User: The target is a DUF2200 domain-containing protein from Lactobacillales.

Target sequence: MKEEVDEIICWLTGYSQTELEYQLQKQVTFEQFFAEAPVPNPSRSLITGVVCGVRVEDIEDNLMKEIRYLDKMIDELAKGKKMEKILRS

Starting nanobody, numbered sequentially: QVQLVESGGGLVQAGDSLRLSCAASGRTSLIFRLGWFRQAPGKERERVASIMILGGGTDYADSVKGRFTISRDNAKRTLYLQMNTLKPEDTAVYYCAASDITDEYYWGQGTQVTVSS

Modelled complex:
Amino acid sequence: MKEEVDEIICWLTGYSQTELEYQLQKQVTFEQFFAEAPVPNPSRSLITGVVCGVRVEDIEDNLMKEIRYLDKMIDELAKGKKMEKILRS
Amino acid sequence: QVQLVESGGGLVQAGDSLRLSCAASGRTSLIFRLGWFRQAPGKERERVASIMILGGGTDYADSVKGRFTISRDNAKRTLYLQMNTLKPEDTAVYYCAASDITDEYYWGQGTQVTVSS
Repeated sequence: MKEEVDEIICWLTGYSQTELEYQLQKQVTFEQFFAEAPVPNPSRSLITGVVCGVRVEDIEDNLMKEIRYLDKMIDELAKGKKMEKILRS
Repeated sequence: QVQLVESGGGLVQAGDSLRLSCAASGRTSLIFRLGWFRQAPGKERERVASIMILGGGTDYADSVKGRFTISRDNAKRTLYLQMNTLKPEDTAVYYCAASDITDEYYWGQGTQVTVSS
């Protein structure tokens, strides 16, 4: 489960595992975390649907949209969706 | 490390209301969801309600929709659960929870809620 969540985060942001661990140790804000992402995955725009009562594709704020992409993918993992379907291509 | 302390539990009668509080302290870097879970005797822990730290989106278990409301006070770093129209089946230990970006969970010690008929 932890390894799969880390894989999702790395897919979304372009961080390597080592870079992800470094960011976590730095205790960055969410704004900093996404601002320093090396290669935001362009396929993240394919993520749609509802999480926590909010439709992801309708979100206008960029930071909130990135957070909701991640939240949606983790929700899908928890519901048993296969990683190859979670990581859009 | 985030530390969570619940309060406000007790014994009430069916139909009564009760408000739970959860005080958060410590390190909150990349905590993105707060929530309430409950565990009745002999049952597995179940999610009751959650709220996103940024943007405030909420989610509720079907069994509590319309009766329970999750909220937070950012200035006080406090999470609340307003429980209205309580039923005996709401009897459980209620836990405050936080999750970080890596889906790691942090738990309070729990507060007992007992609803008598």

All structures and outcomes here are computed predictions, untested by experiment.

Should I prioritize G57F+D103I when choosing which binders to make?

Model: No, predicted binding falls. In the starting template, G57 in CDR2 grazes target C52 and R68, and D103 in CDR3 rests against target V5. Both substitutions add hydrophobic bulk, but the mutant cannot be placed reliably on the target, and their effects cannot be separated.

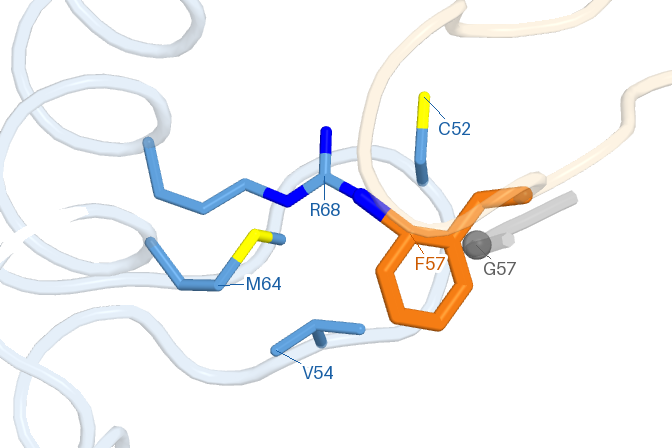
G57F near target C52, V54, M64 and R68, with the old residue in gray, the new in orange and the target's in blue. Dashes in these pictures mark polar contacts in a single prediction; the text goes by what most predictions agree on, which may be fewer bonds.

User: Suppose R27E were introduced. What would happen to binding?

Model: It is predicted to weaken. R27 in CDR1 lies against target Q27, and with glutamate there the binding mode becomes uncertain. Arginine's long side chain may suit that contact better than a shorter, acidic one.

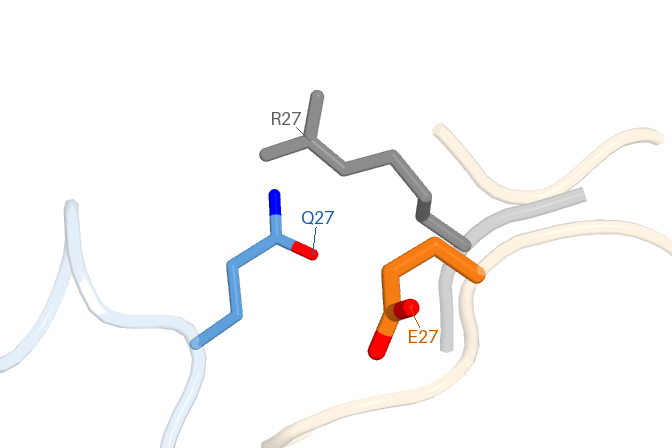
R27E beside target Q27.

User: So if I introduce I101L+T102S, does binding go down?

Model: Yes, it is expected to drop. In CDR3, I101 sits against target F30, F33 and L70, while T102 meets target L24. The mutant finds no dependable position. Both substitutions remove branching near the backbone, so this hydrophobic surface may be sensitive to shape.

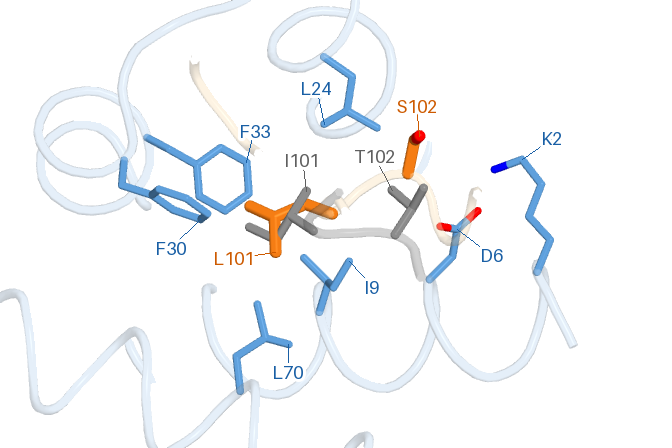
I101L+T102S near target I9, L24, F30, F33 and L70.

User: Compare the L30N mutant with the template: which binds more tightly?

Model: The template, by prediction. Its L30 in CDR1 nestles against target V28, F30 and F33, whereas the mutant has no well-defined placement. A polar amide is probably a poor partner for these nonpolar side chains.

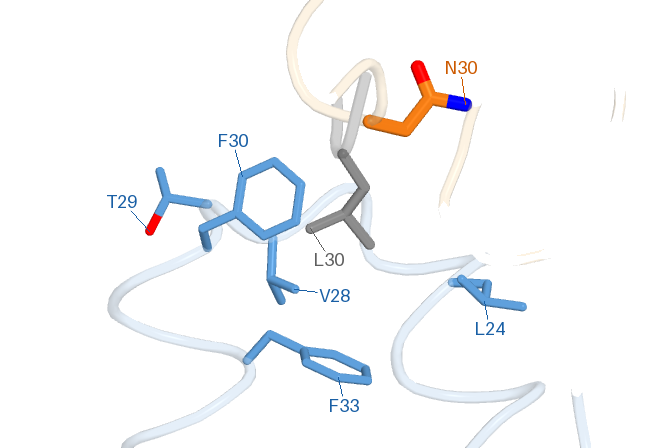
L30N laid onto the template's pose, near target V28, F30 and F33.

User: Classify the effect of R33G on binding as increased, decreased or unchanged.

Model: Decreased, in the prediction. Binder R33 in CDR1 forms a salt bridge with target D71. Glycine cannot supply that charge and may also loosen the backbone, and the mutant's position is left unresolved.

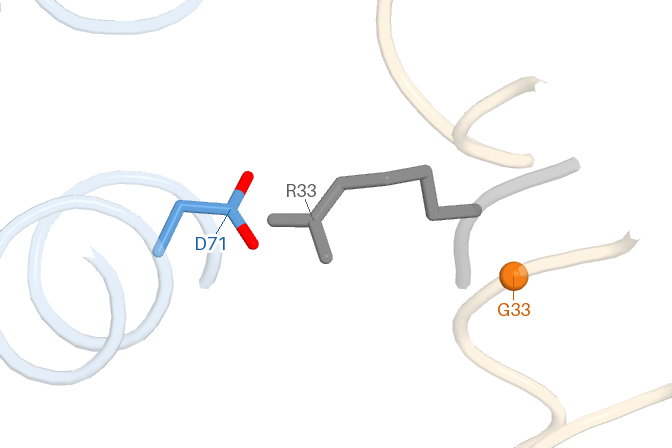
R33G near target D71.

User: Does R27Q+L30F reduce the binder's affinity?

Model: Yes, predicted affinity is reduced. The pair alters both R27's contact with target Q27 and L30's fit against target V28, F30 and F33. No trustworthy complex emerges to show whether the lost charge or the larger ring matters more.

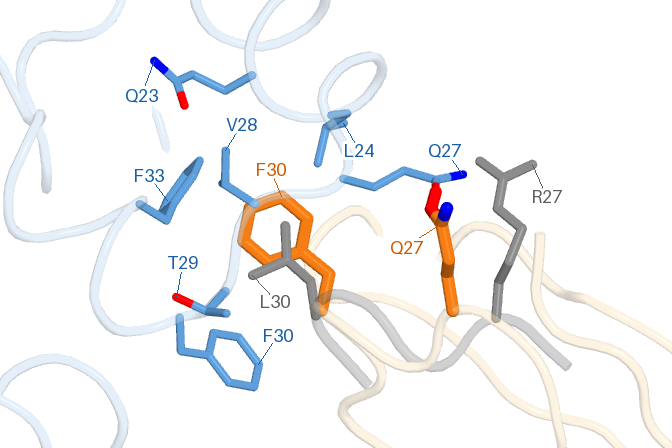
R27Q+L30F near target Q27, V28, F30 and F33.

User: Should I prioritize I31K?

Model: No, modelled binding falls. I31 in CDR1 only brushes target F30, yet the lysine mutant cannot be positioned with confidence. So faint a contact does not explain the result, though isoleucine might help shape the loop.

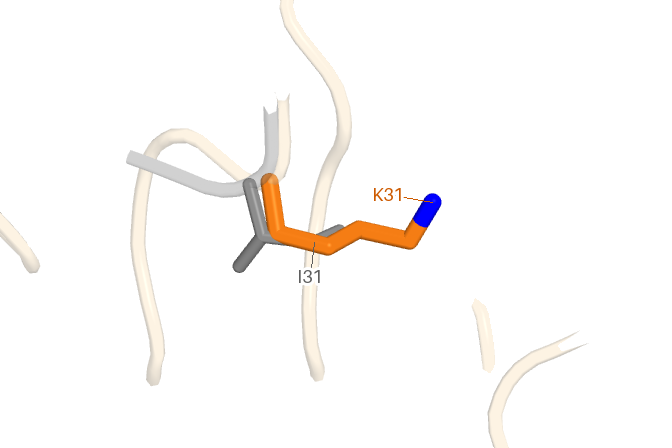
I31K, with no target residue close enough to be drawn.

User: Suppose F32K were introduced. What would happen?

Model: Predicted binding improves. F32 in CDR1 lies against target F30 and D71, and lysine instead forms a salt bridge with D71, probably a better match for that acid than an aromatic ring. The gain comes even though binder R33 loses its own bridge to D71 and binder S29 loses its hydrogen bond to the backbone of target Q27. This mutant becomes the template.

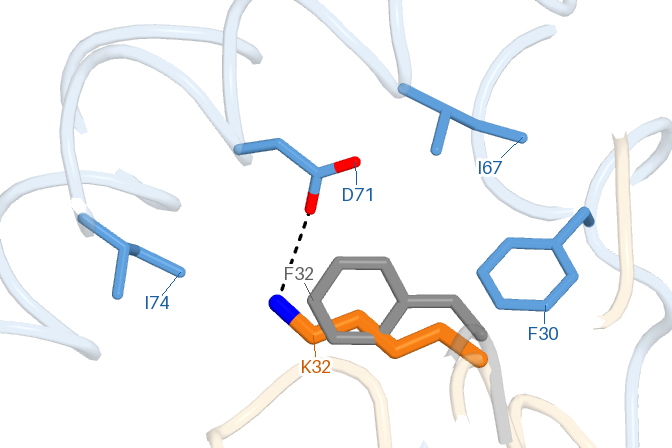
F32K among target F30, I67, D71 and I74.

User: If I introduce E104R, does binding go down?

Model: No, it is predicted to hold about steady. Position 104 in CDR3 just skims target K2 with either residue, which may be why reversing the charge matters so little. The template keeps E104.

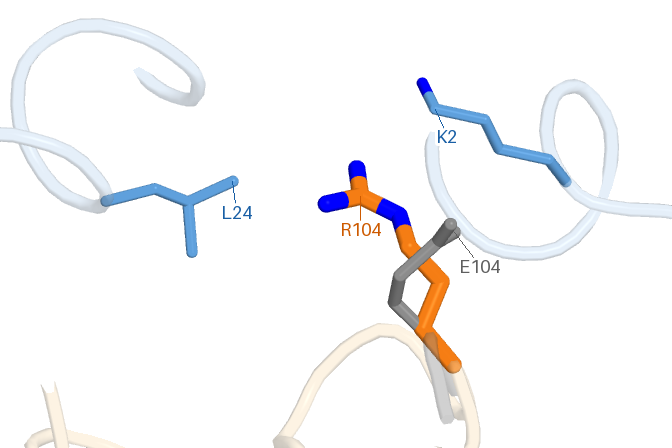
E104R near target K2 and L24.

User: Which binds more tightly, the D103Q mutant or the template?

Model: The mutant, according to the prediction. In the current template, D103 hardly reaches target V5 and I74, while glutamine settles against both. Its extra length and lack of charge plausibly suit these nonpolar residues. D103Q joins F32K in the template.

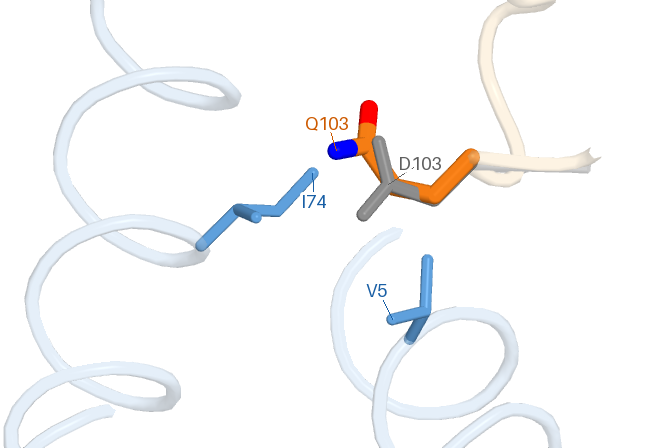
D103Q beside target V5 and I74.

User: Classify the effect of M52E+G55Y on binding.

Model: Increased, by a large predicted margin. In CDR2, M52 makes only glancing contact with target R68 and D71, whereas E52 forms a salt bridge with R68. G55 scarcely meets target M64, but Y55 hydrogen bonds to its backbone and lies against target M64 and I67, while binder L54 gives up its M64 contact.

Charge pairing and added hydrophobic cover may both contribute, though neither substitution is tested alone. Both enter the template.

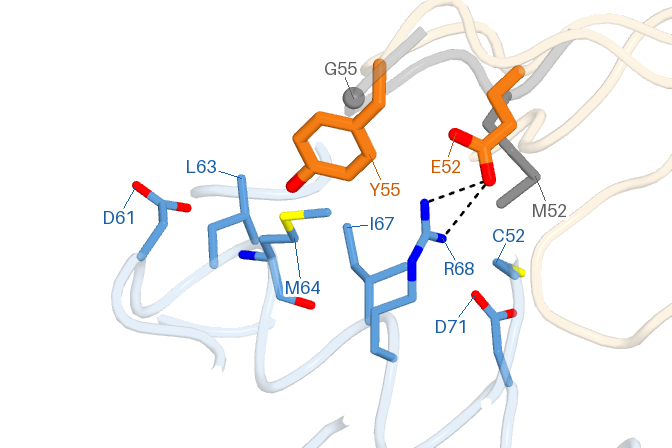
M52E+G55Y near target M64, I67, R68 and D71.

User: Does R27L+E104I reduce affinity?

Model: Yes, predicted affinity drops sharply. R27 touches target Q27, but leucine holds no lasting contact, and binder S29 also parts from Q27. E104 now rests against target K2, as does its replacement, isoleucine. The visible losses are in CDR1, consistent with the result for R27E, but E104I may share the responsibility.

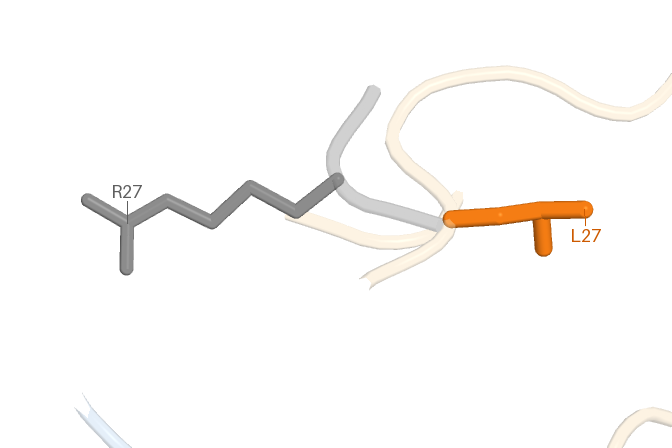
R27L, with the old binder laid onto the new pose and no target residue close enough to be drawn.

User: Should I prioritize L30N+E52L?

Model: No, computed binding falls steeply. The template's L30 touches target L24, V28, F30 and F33, and its E52 pairs with target R68. The mutant puts a polar group at the hydrophobic site and removes the salt bridge's acid, and no reliable arrangement is found. Either change could be costly.

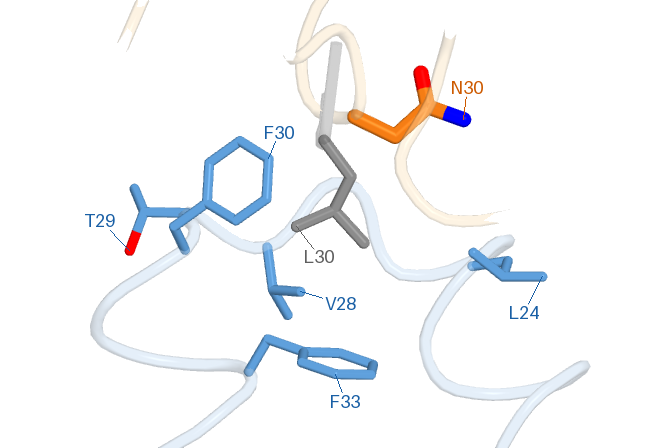
L30N laid onto the template's pose, near target L24, V28, F30 and F33.

User: Suppose L30G+E52M were introduced. What would happen?

Model: Binding is expected to weaken greatly, and the mutant's placement is uncertain. Glycine leaves nothing to fill leucine's hydrophobic site, and restoring methionine removes the charge facing target R68. Because they change together, this does not isolate the value of E52.

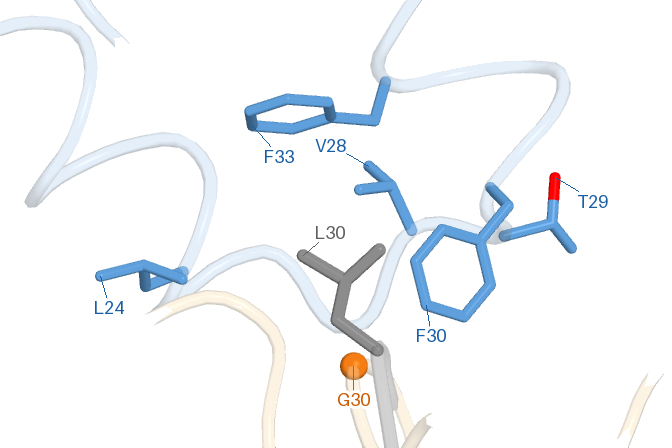
L30G laid onto the template's pose, near target L24, V28, F30 and F33.

User: If I introduce S29Y+I31H, does binding go down?

Model: Yes, the prediction is a large drop. In the template, S29 touches target Q27 and I31 grazes target F30. In the mutant, Y29 meets target Q27 and T29, H31 meets Q27, and the nanobody sits differently. The two rings may not fit the earlier arrangement, so their new contacts need not be gains.

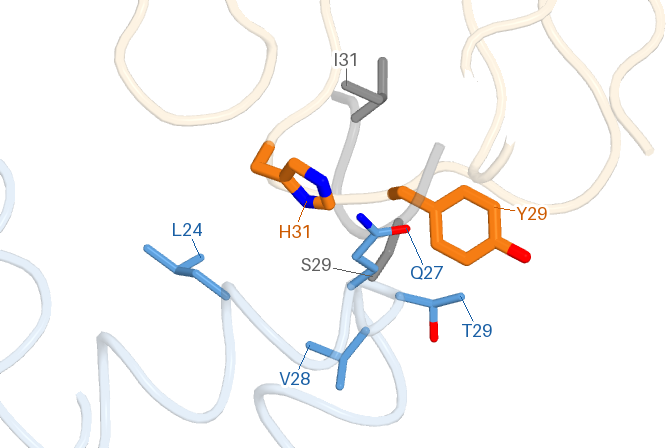
S29Y+I31H near target Q27, V28 and T29.

User: Compare S29G with the template: which binds more tightly?

Model: Neither, as their predicted binding is about equal. Serine rests against target Q27, while glycine hydrogen bonds to it through the binder's backbone. The serine side chain therefore seems dispensable, though the template retains it.

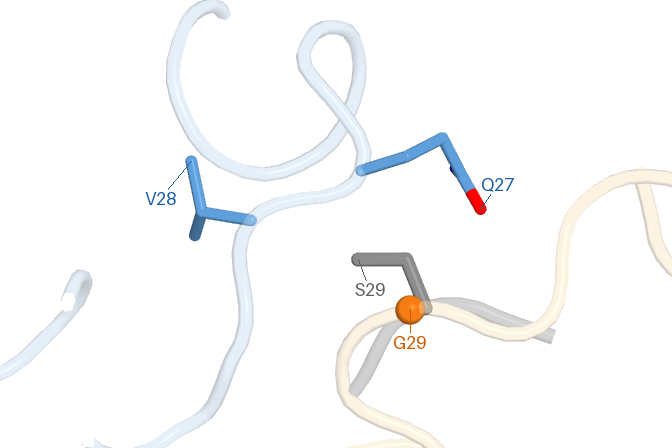
S29G beside target Q27 and V28.

User: Classify the effect of L30F on binding.

Model: Decreased, as modelled. Phenylalanine keeps leucine's contacts with target L24, V28, F30 and F33 and also reaches target Q23 and Q27. Binder R27 gains a hydrogen bond to the backbone of target Q25, and binder S29 gains hydrogen bonding with Q27. These additions do not explain the decline, but the rigid ring may fit less comfortably than leucine.

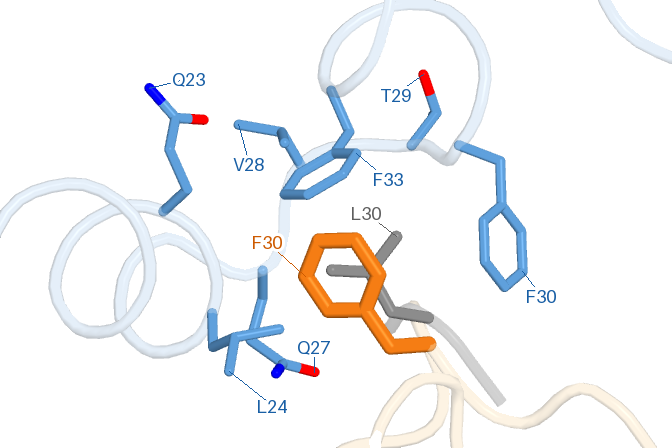
L30F among target Q23, L24, Q27, V28, F30 and F33.

User: Does K32L+L54S reduce affinity?

Model: Yes, predicted affinity is much lower. K32 both touches target F30 and bridges to target D71, while leucine keeps only the F30 contact. Binder L54 also lies against F30, but serine merely skims target I67, and binder E104 loses touch with target K2. The missing salt bridge and reduced hydrophobic cover could both matter.

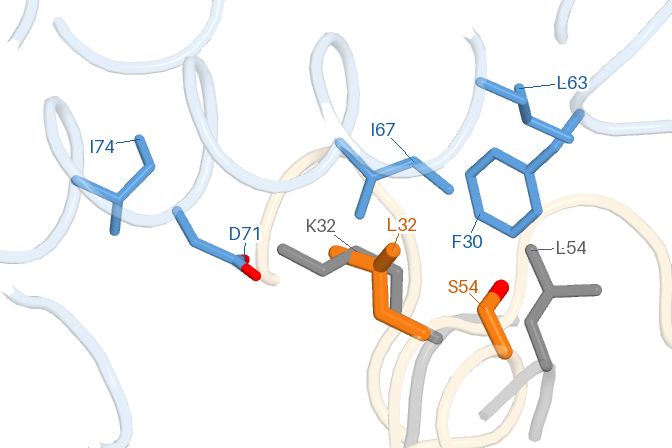
K32L+L54S near target F30, I67 and D71.

User: Which design comes out best, and what does this target want from a binder?

Model: The best carries F32K+M52E+G55Y+D103Q. It is predicted to bind far better than the starting nanobody, with moderate confidence in its interface.

Its sequence: QVQLVESGGGLVQAGDSLRLSCAASGRTSLIKRLGWFRQAPGKERERVASIEILYGGTDYADSVKGRFTISRDNAKRTLYLQMNTLKPEDTAVYYCAASDITQEYYWGQGTQVTVSS

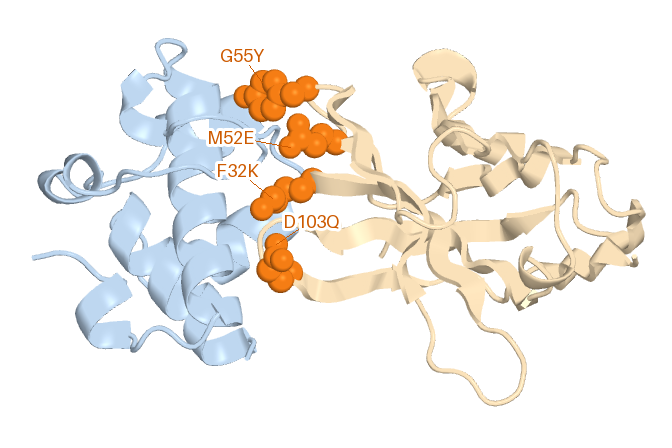
The whole final complex, with the target in pale blue, the binder in pale orange and the side chains that differ from the start as orange spheres.

The predictions favor aliphatic side chains around target F30 and F33, supplied by binder L30 and I101, with binder L54 also on F30 and T102 against target I9 and L24. Leucine is preferred at position 30 over both a polar amide and an aromatic ring.

Beside this hydrophobic patch, they favor complementary charges: lysine at binder position 32 for target D71, and glutamate at 52 for target R68. Tyrosine at 55 covers target M64 and I67, though its benefit is seen only together with E52. Neutral glutamine at 103 suits target V5 and I74 better than aspartate.

The predictions also favor keeping binder R27, I31 and R33, while position 29 tolerates glycine and 104 tolerates arginine. They argue against removing the salt bridges, trading hydrophobic contacts for polar residues or adding bulky rings to CDR1, even when those rings touch more of the target.